The surface this antibody Fv covered was mostly helical, with exposed tyrosines and tryptophans set among amide and charged side chains and a little loop at the margins. It belonged to a Sel1 repeat family protein from Thiothrix. All structures here were modelled, and every verdict on binding is a prediction drawn from those models, not a measurement.

Target sequence: MSKFPLLAFLVVFSVSANESPPTSPVPTPTNEIILDLQSEDPYVQNNLGWKYESGNGVPRNDSEAVKWFRKSAEQGNPYGQFNLGWMYENGRGIPHDLTQARQWYQRAATQGLGYAQEAMLRLGQQ

Starting design: VH: EVQLVESGGGLVQPGGSLRLSCAASGLFSDRSAMSWVRQAPGKGLEWVSVFYSSGSTYNADSVKGRFTISRDNSKNTLYLQMNSLRAEDTAVYYCARMHYYGDSAVWGQGTTVTVSS VL: DIQMTQSPSSLSASVGDRVTITCRASQSIGKHLNWYQQKPGKAPKLLIYAASILLSGVPSRFSGSGSGTDFTLTISSLQPEDFAIYYCQEDGNLGSPYTFGPGTKVDIK

Computed backbone of the complex, before any changes:
Amino acid sequence: MSKFPLLAFLVVFSVSANESPPTSPVPTPTNEIILDLQSEDPYVQNNLGWKYESGNGVPRNDSEAVKWFRKSAEQGNPYGQFNLGWMYENGRGIPHDLTQARQWYQRAATQGLGYAQEAMLRLGQQ
Amino acid sequence: EVQLVESGGGLVQPGGSLRLSCAASGLFSDRSAMSWVRQAPGKGLEWVSVFYSSGSTYNADSVKGRFTISRDNSKNTLYLQMNSLRAEDTAVYYCARMHYYGDSAVWGQGTTVTVSS
Amino acid sequence: DIQMTQSPSSLSASVGDRVTITCRASQSIGKHLNWYQQKPGKAPKLLIYAASILLSGVPSRFSGSGSGTDFTLTISSLQPEDFAIYYCQEDGNLGSPYTFGPGTKVDIK
Repeated sequence: MSKFPLLAFLVVFSVSANESPPTSPVPTPTNEIILDLQSEDPYVQNNLGWKYESGNGVPRNDSEAVKWFRKSAEQGNPYGQFNLGWMYENGRGIPHDLTQARQWYQRAATQGLGYAQEAMLRLGQQ
Repeated sequence: EVQLVESGGGLVQPGGSLRLSCAASGLFSDRSAMSWVRQAPGKGLEWVSVFYSSGSTYNADSVKGRFTISRDNSKNTLYLQMNSLRAEDTAVYYCARMHYYGDSAVWGQGTTVTVSS
Repeated sequence: DIQMTQSPSSLSASVGDRVTITCRASQSIGKHLNWYQQKPGKAPKLLIYAASILLSGVPSRFSGSGSGTDFTLTISSLQPEDFAIYYCQEDGNLGSPYTFGPGTKVDIK
């Protein structure tokens, strides 16, 4: 049994076009998800993170949720910043890290998001 | 999915008290807030009170000092204690789990409070 | 406190019409603006959050736009089930988080 060498890695990632031994097919994302994946809008990116976290239109995947919440958060979306902070606080899809959680919550709270302001109060009382 | 059912509405005289209940079919979220929102006959929606998942609470100015929101996790129930009721408190009272990221808000069917002599 | 207004307070329209409803906040709320639909005897239903993001299952004929103080809800081609009252709602600061606008009634012409 041979492992694919590094030079053949492209074939493994591009398998959807052809051959491959039978494995369960990866579910095709909905048209809504396909459009969301192409979006640079930080609010759409945050919603895509939620879809991965909840398994809405895609299989549930906390690591993918974190990826999309981060893209949103880094563009300054306070909902993305709040959700990324929550994922850090709870160690969901990313290792638990209260320092990161507080930093992301603070950014969202400074933008006036009440959920983030409440999270800062909660963490200050722990 | 979570469903919310309000109860405890009724007819009460001015100055009286009433306690509304909101039973949830699932556990309360550790992330989303719960609110009471009211609607007077023929009028718009008015936010009344919020219970954040941490236990922090806030009331609208119109009810501050008279209404108290609370939550009993062992009974999966949110409460609104209403004291010193006035005619202008007459409304349908909705319990709601507020959205905060992508998911829809969840609302109960409402319970009617009538304050009159 | 943030005060919310809506315009018009009511309108009459026919099936197939394009309908536009505006909402104004008394101070900047960024994109922290939600749109609700309410039918007689029913609880409100959230359609749009963050000014422009449709909830899953909401028909694509609904759209929202705006930021800061001025916001718009548009129904591109009105359907029979769209006759309702529409509320904007700010999703604002801790302690006063959910001020609603006065509503806009959309009636059958």

Heavy and light chain residues carry the prefixes H: and L:, and target residues carry none. Numbering runs sequentially along each chain and follows no antibody scheme.

In the starting model, H:Arg31 formed a salt bridge with Glu53 and lay against Phe82 and Trp86. H:Ala33, H:Tyr52 and H:Tyr100 gathered around Tyr115, while the light chain covered Tyr43 and Tyr79 and reached Gln117 and Glu118. Each variant was made from the incumbent, the best design up to that point, and compared with it.

Mutating H:tyrosine 58 to arginine left predicted affinity about the same. This CDR-H2 tyrosine had only grazed Leu121, and the arginine found no lasting partner. H:Tyr52 also slipped off Tyr115, at no evident cost. The position seemed peripheral, and the starting design remained the incumbent.

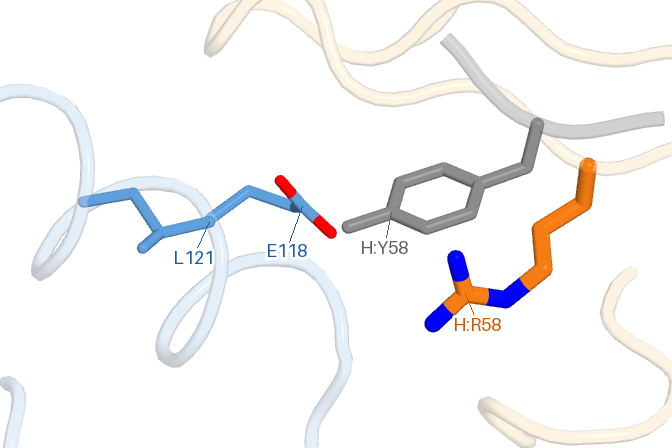
H:Tyrosine 58 to arginine near Glu118 and Leu121, with the old side chain in gray, the new one in orange and target residues in blue. Each close-up shows one of several predicted models, with close polar atoms joined by dashes; the text goes by what most predictions agree on, which may be fewer bonds.

The variant combining H:serine 56 to arginine with L:isoleucine 53 to arginine was expected to be a far stronger binder. In CDR-H2, the serine had hardly reached Glu118, whereas the longer arginine lay along both Glu118 and Leu121. In CDR-L2, the other arginine preserved the isoleucine's contact with Tyr43 and added a salt bridge to Asp41. L:Tyr49 settled against Tyr43 and Tyr79 and L:His32 against Gly112, though L:Tyr98 lost its hydrogen bond to Tyr115.

Arginine offers a greasy stem with a positive tip, which plausibly suited both sites, where an acid sat beside a hydrophobic side chain. The gain could not be divided between the mutations, and both entered the new incumbent.

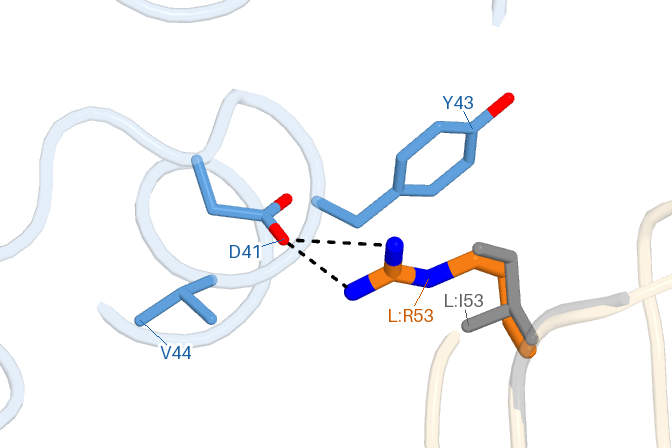
L:Isoleucine 53 to arginine beside Asp41, Tyr43 and Val44, with the old binder overlaid on the new pose.

Changing L:arginine 53 to methionine gave a poorer predicted binder. Methionine still rested on Tyr43 and picked up Val44, but had no charge to offer Asp41. Nearby, L:His32 traded its contacts with Gln111 and Gly112 for a hydrogen bond to Tyr79. Because this mutation came alone, it showed that the arginine mattered, probably through a salt bridge that extra hydrophobic contact could not replace. The arginine stayed.

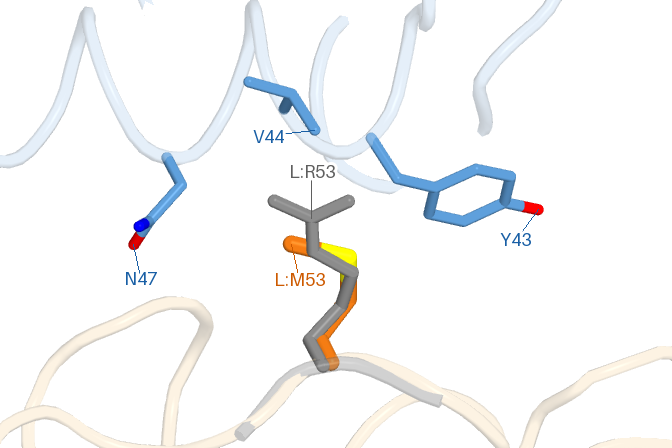
L:Arginine 53 to methionine near Tyr43, Val44 and Asn47, with the old binder overlaid on the new pose.

Pairing H:alanine 33 to tyrosine with the same L:arginine 53 to methionine underperformed in silico. The CDR-H1 alanine had nestled against Tyr115 and bonded to it through its backbone. Tyrosine touched Tyr115 and Glu118 and hydrogen bonded to the backbone of Gly114 and Tyr115, but H:Tyr52 and H:Met98 lost their hold on Tyr115. Methionine again gave up Asp41. Since it had been unfavorable alone, the tyrosine could not be blamed, though it did not rescue the pair. Neither was kept.

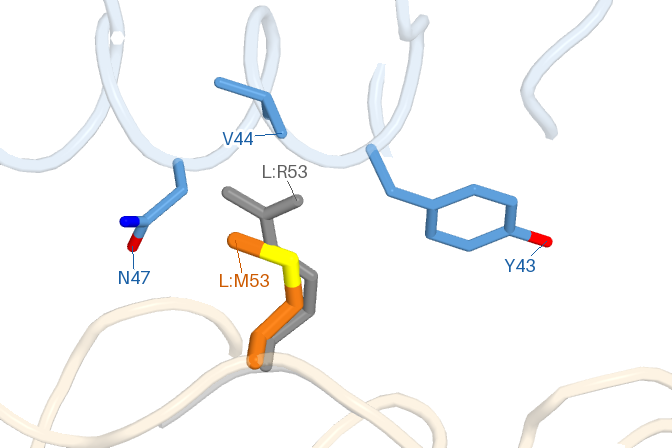
L:Arginine 53 to methionine in the paired variant, shown with Tyr43, Val44 and Asn47 and the old binder superimposed on the new pose.

With H:alanine 33 to tryptophan and L:tyrosine 98 to leucine, the design performed about as well as the incumbent in silico. The indole spread across Gly114, Tyr115 and Glu118, while the backbone bonds from H:Ala33 and H:Met98 to Tyr115 disappeared, along with the H:Tyr52 contact there. In CDR-L3, leucine gave up what had been only a faint touch on Tyr115. Elsewhere, H:Asp30 bonded to Trp86 and H:Arg56 formed a salt bridge with Glu118. Gains and losses may have cancelled, and the incumbent stood.

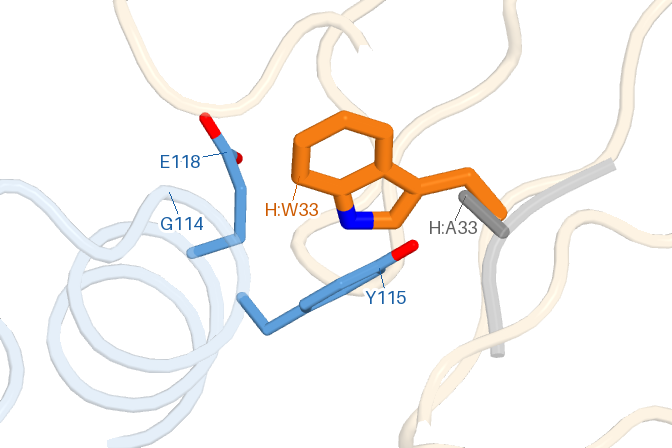
H:Tryptophan in place of alanine 33, beside Gly114, Tyr115 and Glu118.

On its own, H:alanine 33 to isoleucine was expected to reduce affinity. Isoleucine still leaned on Tyr115 but lacked the alanine's backbone hydrogen bond. H:Tyr52 left Tyr115, and L:Asn93 lost its bond to Gln117. Size alone was an unlikely explanation, given that the tryptophan variant had held level. Perhaps isoleucine disturbed the arrangement around Tyr115 without adding a broad ring surface in return. Alanine was retained.

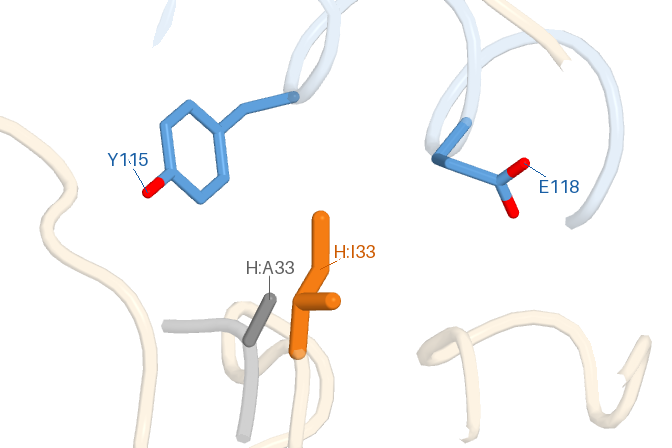
H:Alanine 33 to isoleucine, shown with Tyr115 and Glu118.

A variant carrying H:arginine 56 to asparagine and L:alanine 50 to glycine was expected to be a much weaker binder. The shorter, neutral asparagine hydrogen bonded to Glu118 but no longer reached Leu121. Glycine removed the CDR-L2 methyl group that had rested on Tyr43, and neighboring L:Tyr49 came away from Tyr79. The bond from L:Asn93 to Gln117 also went. Thinner hydrophobic contact in both chains probably contributed, though neither mutation was isolated. Both were dropped.

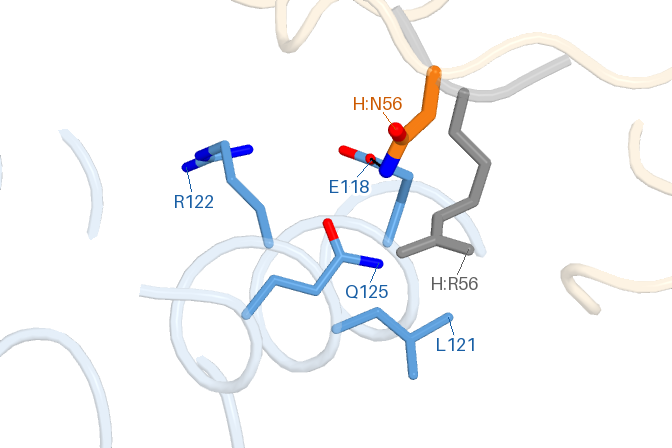
H:Arginine 56 to asparagine among Glu118, Leu121, Arg122 and Gln125.

The mutation L:histidine 32 to phenylalanine produced a better predicted binder. This CDR-L1 histidine had bonded to the backbone of Gln111 and touched Gly112 and Leu113. Phenylalanine could not make that bond, but it stayed against those residues and extended to Pro78 and Tyr79. H:Arg56 also gained a salt bridge with Glu118. A niche lined by proline, tyrosine and leucine apparently valued a nonpolar ring above the hydrogen bond. This variant became the incumbent.

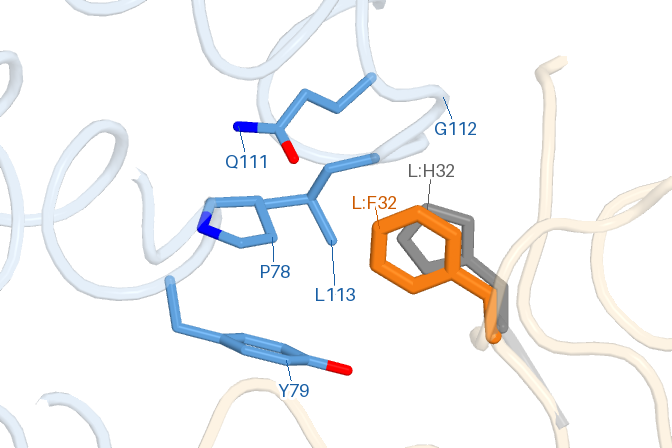
L:Histidine 32 to phenylalanine, surrounded by Pro78, Tyr79, Gln111, Gly112 and Leu113.

Together, L:asparagine 93 to histidine and L:leucine 94 to alanine were expected to reduce affinity. In CDR-L3, the asparagine had hydrogen bonded to Gln117, whereas histidine turned to the backbone of Gly112. The leucine had lain across Gln117, Glu118 and Leu121, with a backbone bond to Gln117, and alanine merely brushed Gly114 and Gln117. H:Ala33 and H:Tyr52 also lost contact with Tyr115. The binder seemed to have loosened along this whole helix, and the pair was discarded.

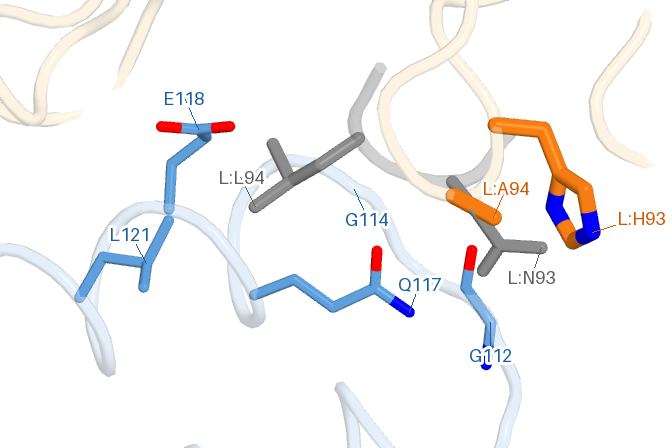
L:Asparagine 93 to histidine and L:leucine 94 to alanine, with Gly112, Gly114, Gln117, Glu118 and Leu121.

Taken alone, L:asparagine 93 to glycine made little difference to predicted affinity. The hydrogen bond and close contact with Gln117 vanished, leaving only glancing approaches to Gly112, Gly114 and Gln117. The asparagine side chain therefore looked dispensable. That made the missing leucine a likelier cause of the preceding decline, although histidine could have done harm of its own. The incumbent was unchanged.

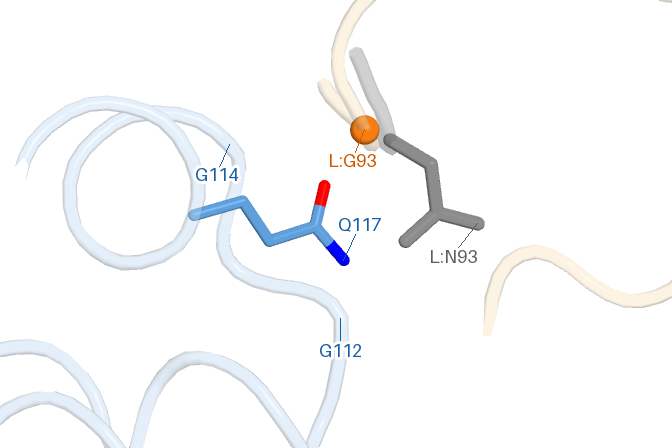
L:Asparagine 93 to glycine near Gly112, Gly114 and Gln117.

The combination of H:tyrosine 101 to glutamate and L:alanine 50 to leucine underperformed in silico. The CDR-H3 tyrosine had rested on Tyr79, and the alanine on Tyr43. Each replacement touched both rings, while L:Phe32 lost Tyr79 and L:Tyr49 lost Tyr43. The newcomers may have displaced useful neighbors, and the glutamate brought a charge with no evident partner. Either could have been responsible, and neither was carried forward.

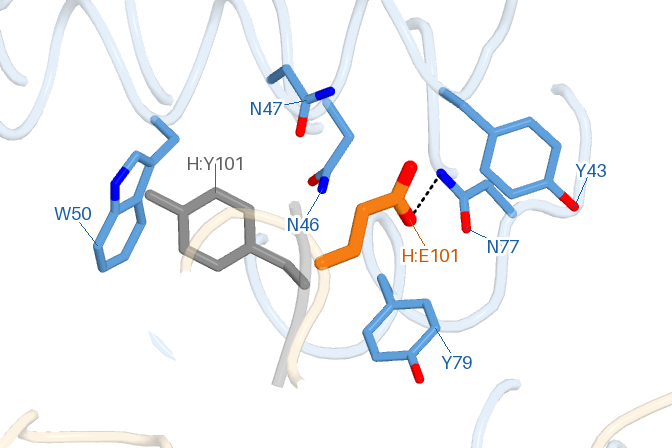
H:Tyrosine 101 to glutamate, shown with Tyr43, Asn46, Asn47, Trp50, Asn77 and Tyr79.

Lengthening H:aspartate 103 to glutamate was expected to leave affinity essentially unchanged. In the incumbent, this CDR-H3 aspartate had no persistent target contact, and the extra methylene let glutamate reach Trp50. Brushing an indole with an acidic side chain evidently offered little, so the aspartate stayed.

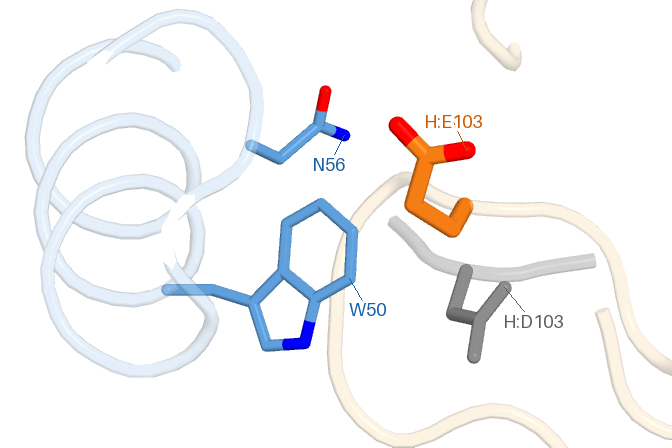
H:Aspartate 103 to glutamate near Trp50 and Asn56.

Mutating H:methionine 98 to alanine alongside L:arginine 53 to phenylalanine gave a poorer predicted binder. In CDR-H3, a backbone hydrogen bond to Tyr115 gave way to simple contact with it. Phenylalanine lay on Tyr43 and Val44 and abandoned Asp41, much as methionine had at that position. The lost salt bridge was a reasonable suspect, though the heavy chain mutation might have shared the cost. The incumbent held.

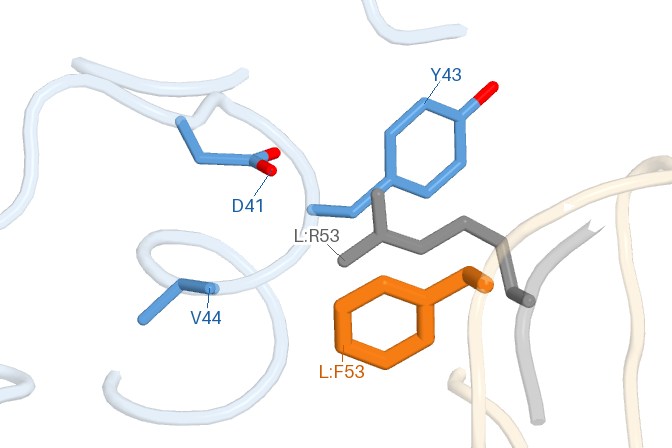
L:Arginine 53 to phenylalanine beside Asp41, Tyr43 and Val44.

The variant with H:serine 54 to threonine and L:arginine 53 to tyrosine was expected to be a weaker binder. In CDR-H2, threonine preserved the serine's bond to Glu118 and contact with Arg122, and pressed more closely on Glu118. Tyrosine stayed on Tyr43 and even hydrogen bonded to Asp41. L:Tyr98 regained its bond to Tyr115, while L:Tyr49 left Tyr79. The result suggested that a neutral donor was no substitute for a positive charge at Asp41, although the threonine's effect was unknown. Both mutations were set aside.

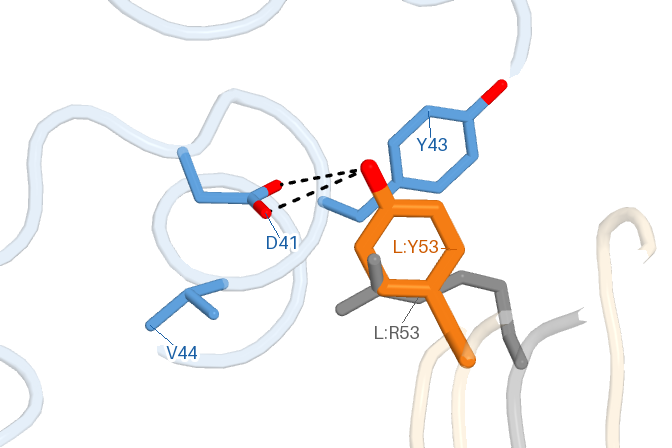
L:Arginine 53 to tyrosine, shown with Asp41, Tyr43 and Val44.

Combining H:tyrosine 101 to asparagine with L:glycine 30 to asparagine was expected to enhance affinity. The heavy chain asparagine exchanged the tyrosine's contact with Tyr79 for hydrogen bonds to Asn46 and Asn83, and lay against Trp50. In CDR-L1, where glycine had made no lasting contact, asparagine bonded to the backbone of Gln111, a partner the binder had given up with L:His32. Amides can both donate and accept hydrogen bonds, which probably suited these neutral polar sites. The credit belonged to the pair, and both were kept.

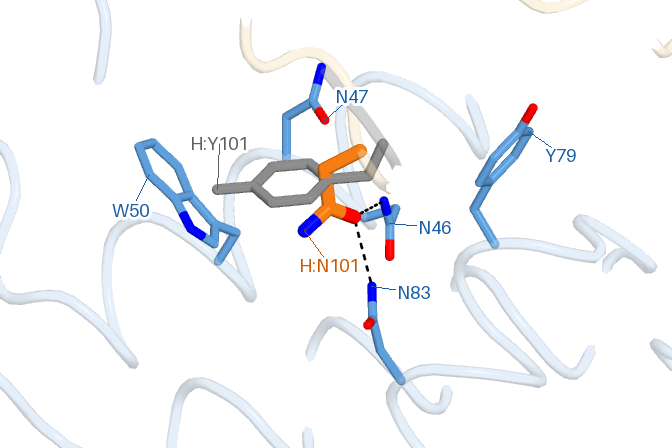
H:Tyrosine 101 to asparagine among Asn46, Asn47, Trp50, Tyr79 and Asn83.

That variant was the best design overall, a far better predicted binder than the start, with a confidently modelled interface. It carried H:Arg56, H:Asn101, L:Asn30, L:Phe32 and L:Arg53 as its mutations.

Final design: VH: EVQLVESGGGLVQPGGSLRLSCAASGLFSDRSAMSWVRQAPGKGLEWVSVFYSSGRTYNADSVKGRFTISRDNSKNTLYLQMNSLRAEDTAVYYCARMHYNGDSAVWGQGTTVTVSS VL: DIQMTQSPSSLSASVGDRVTITCRASQSINKFLNWYQQKPGKAPKLLIYAASRLLSGVPSRFSGSGSGTDFTLTISSLQPEDFAIYYCQEDGNLGSPYTFGPGTKVDIK

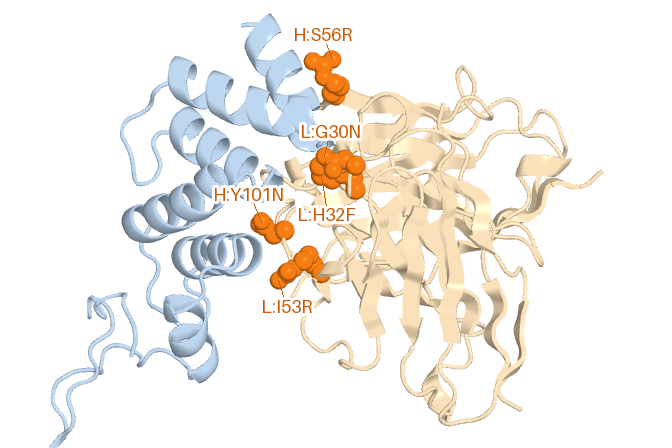
The final complex, with the target in pale blue, the binder in pale orange and side chains that differ from the start as orange spheres.

For this target, the predictions favored long, positive side chains where acids adjoined hydrophobic surface: L:Arg53 at Asp41 and Tyr43, and H:Arg56 at Glu118 and Leu121. H:Arg31 filled a similar role at Glu53, though it was never varied. They also favored a nonpolar ring at L:32, between Pro78, Tyr79 and Leu113, and, as a pair, neutral amides at H:101 and L:30, facing Asn46, Asn83 and the Gln111 backbone. Single mutations supported L:Arg53 and L:Phe32 most directly.

Tyr115 lay at the heart of the modelled interface, held by H:Ala33, H:Tyr52 and CDR-H3, and no replacement of that alanine gave a better predicted design. On evidence from paired mutations, the models also leaned toward keeping alanine at L:50 and leucine at L:94, and away from glutamate at H:101. The changes tried at H:58 and H:103, and glycine at L:93, mattered little. The clearest things to avoid were an uncharged residue at L:53, isoleucine at H:33, and extra contacts won by pushing established neighbors off the target's tyrosines.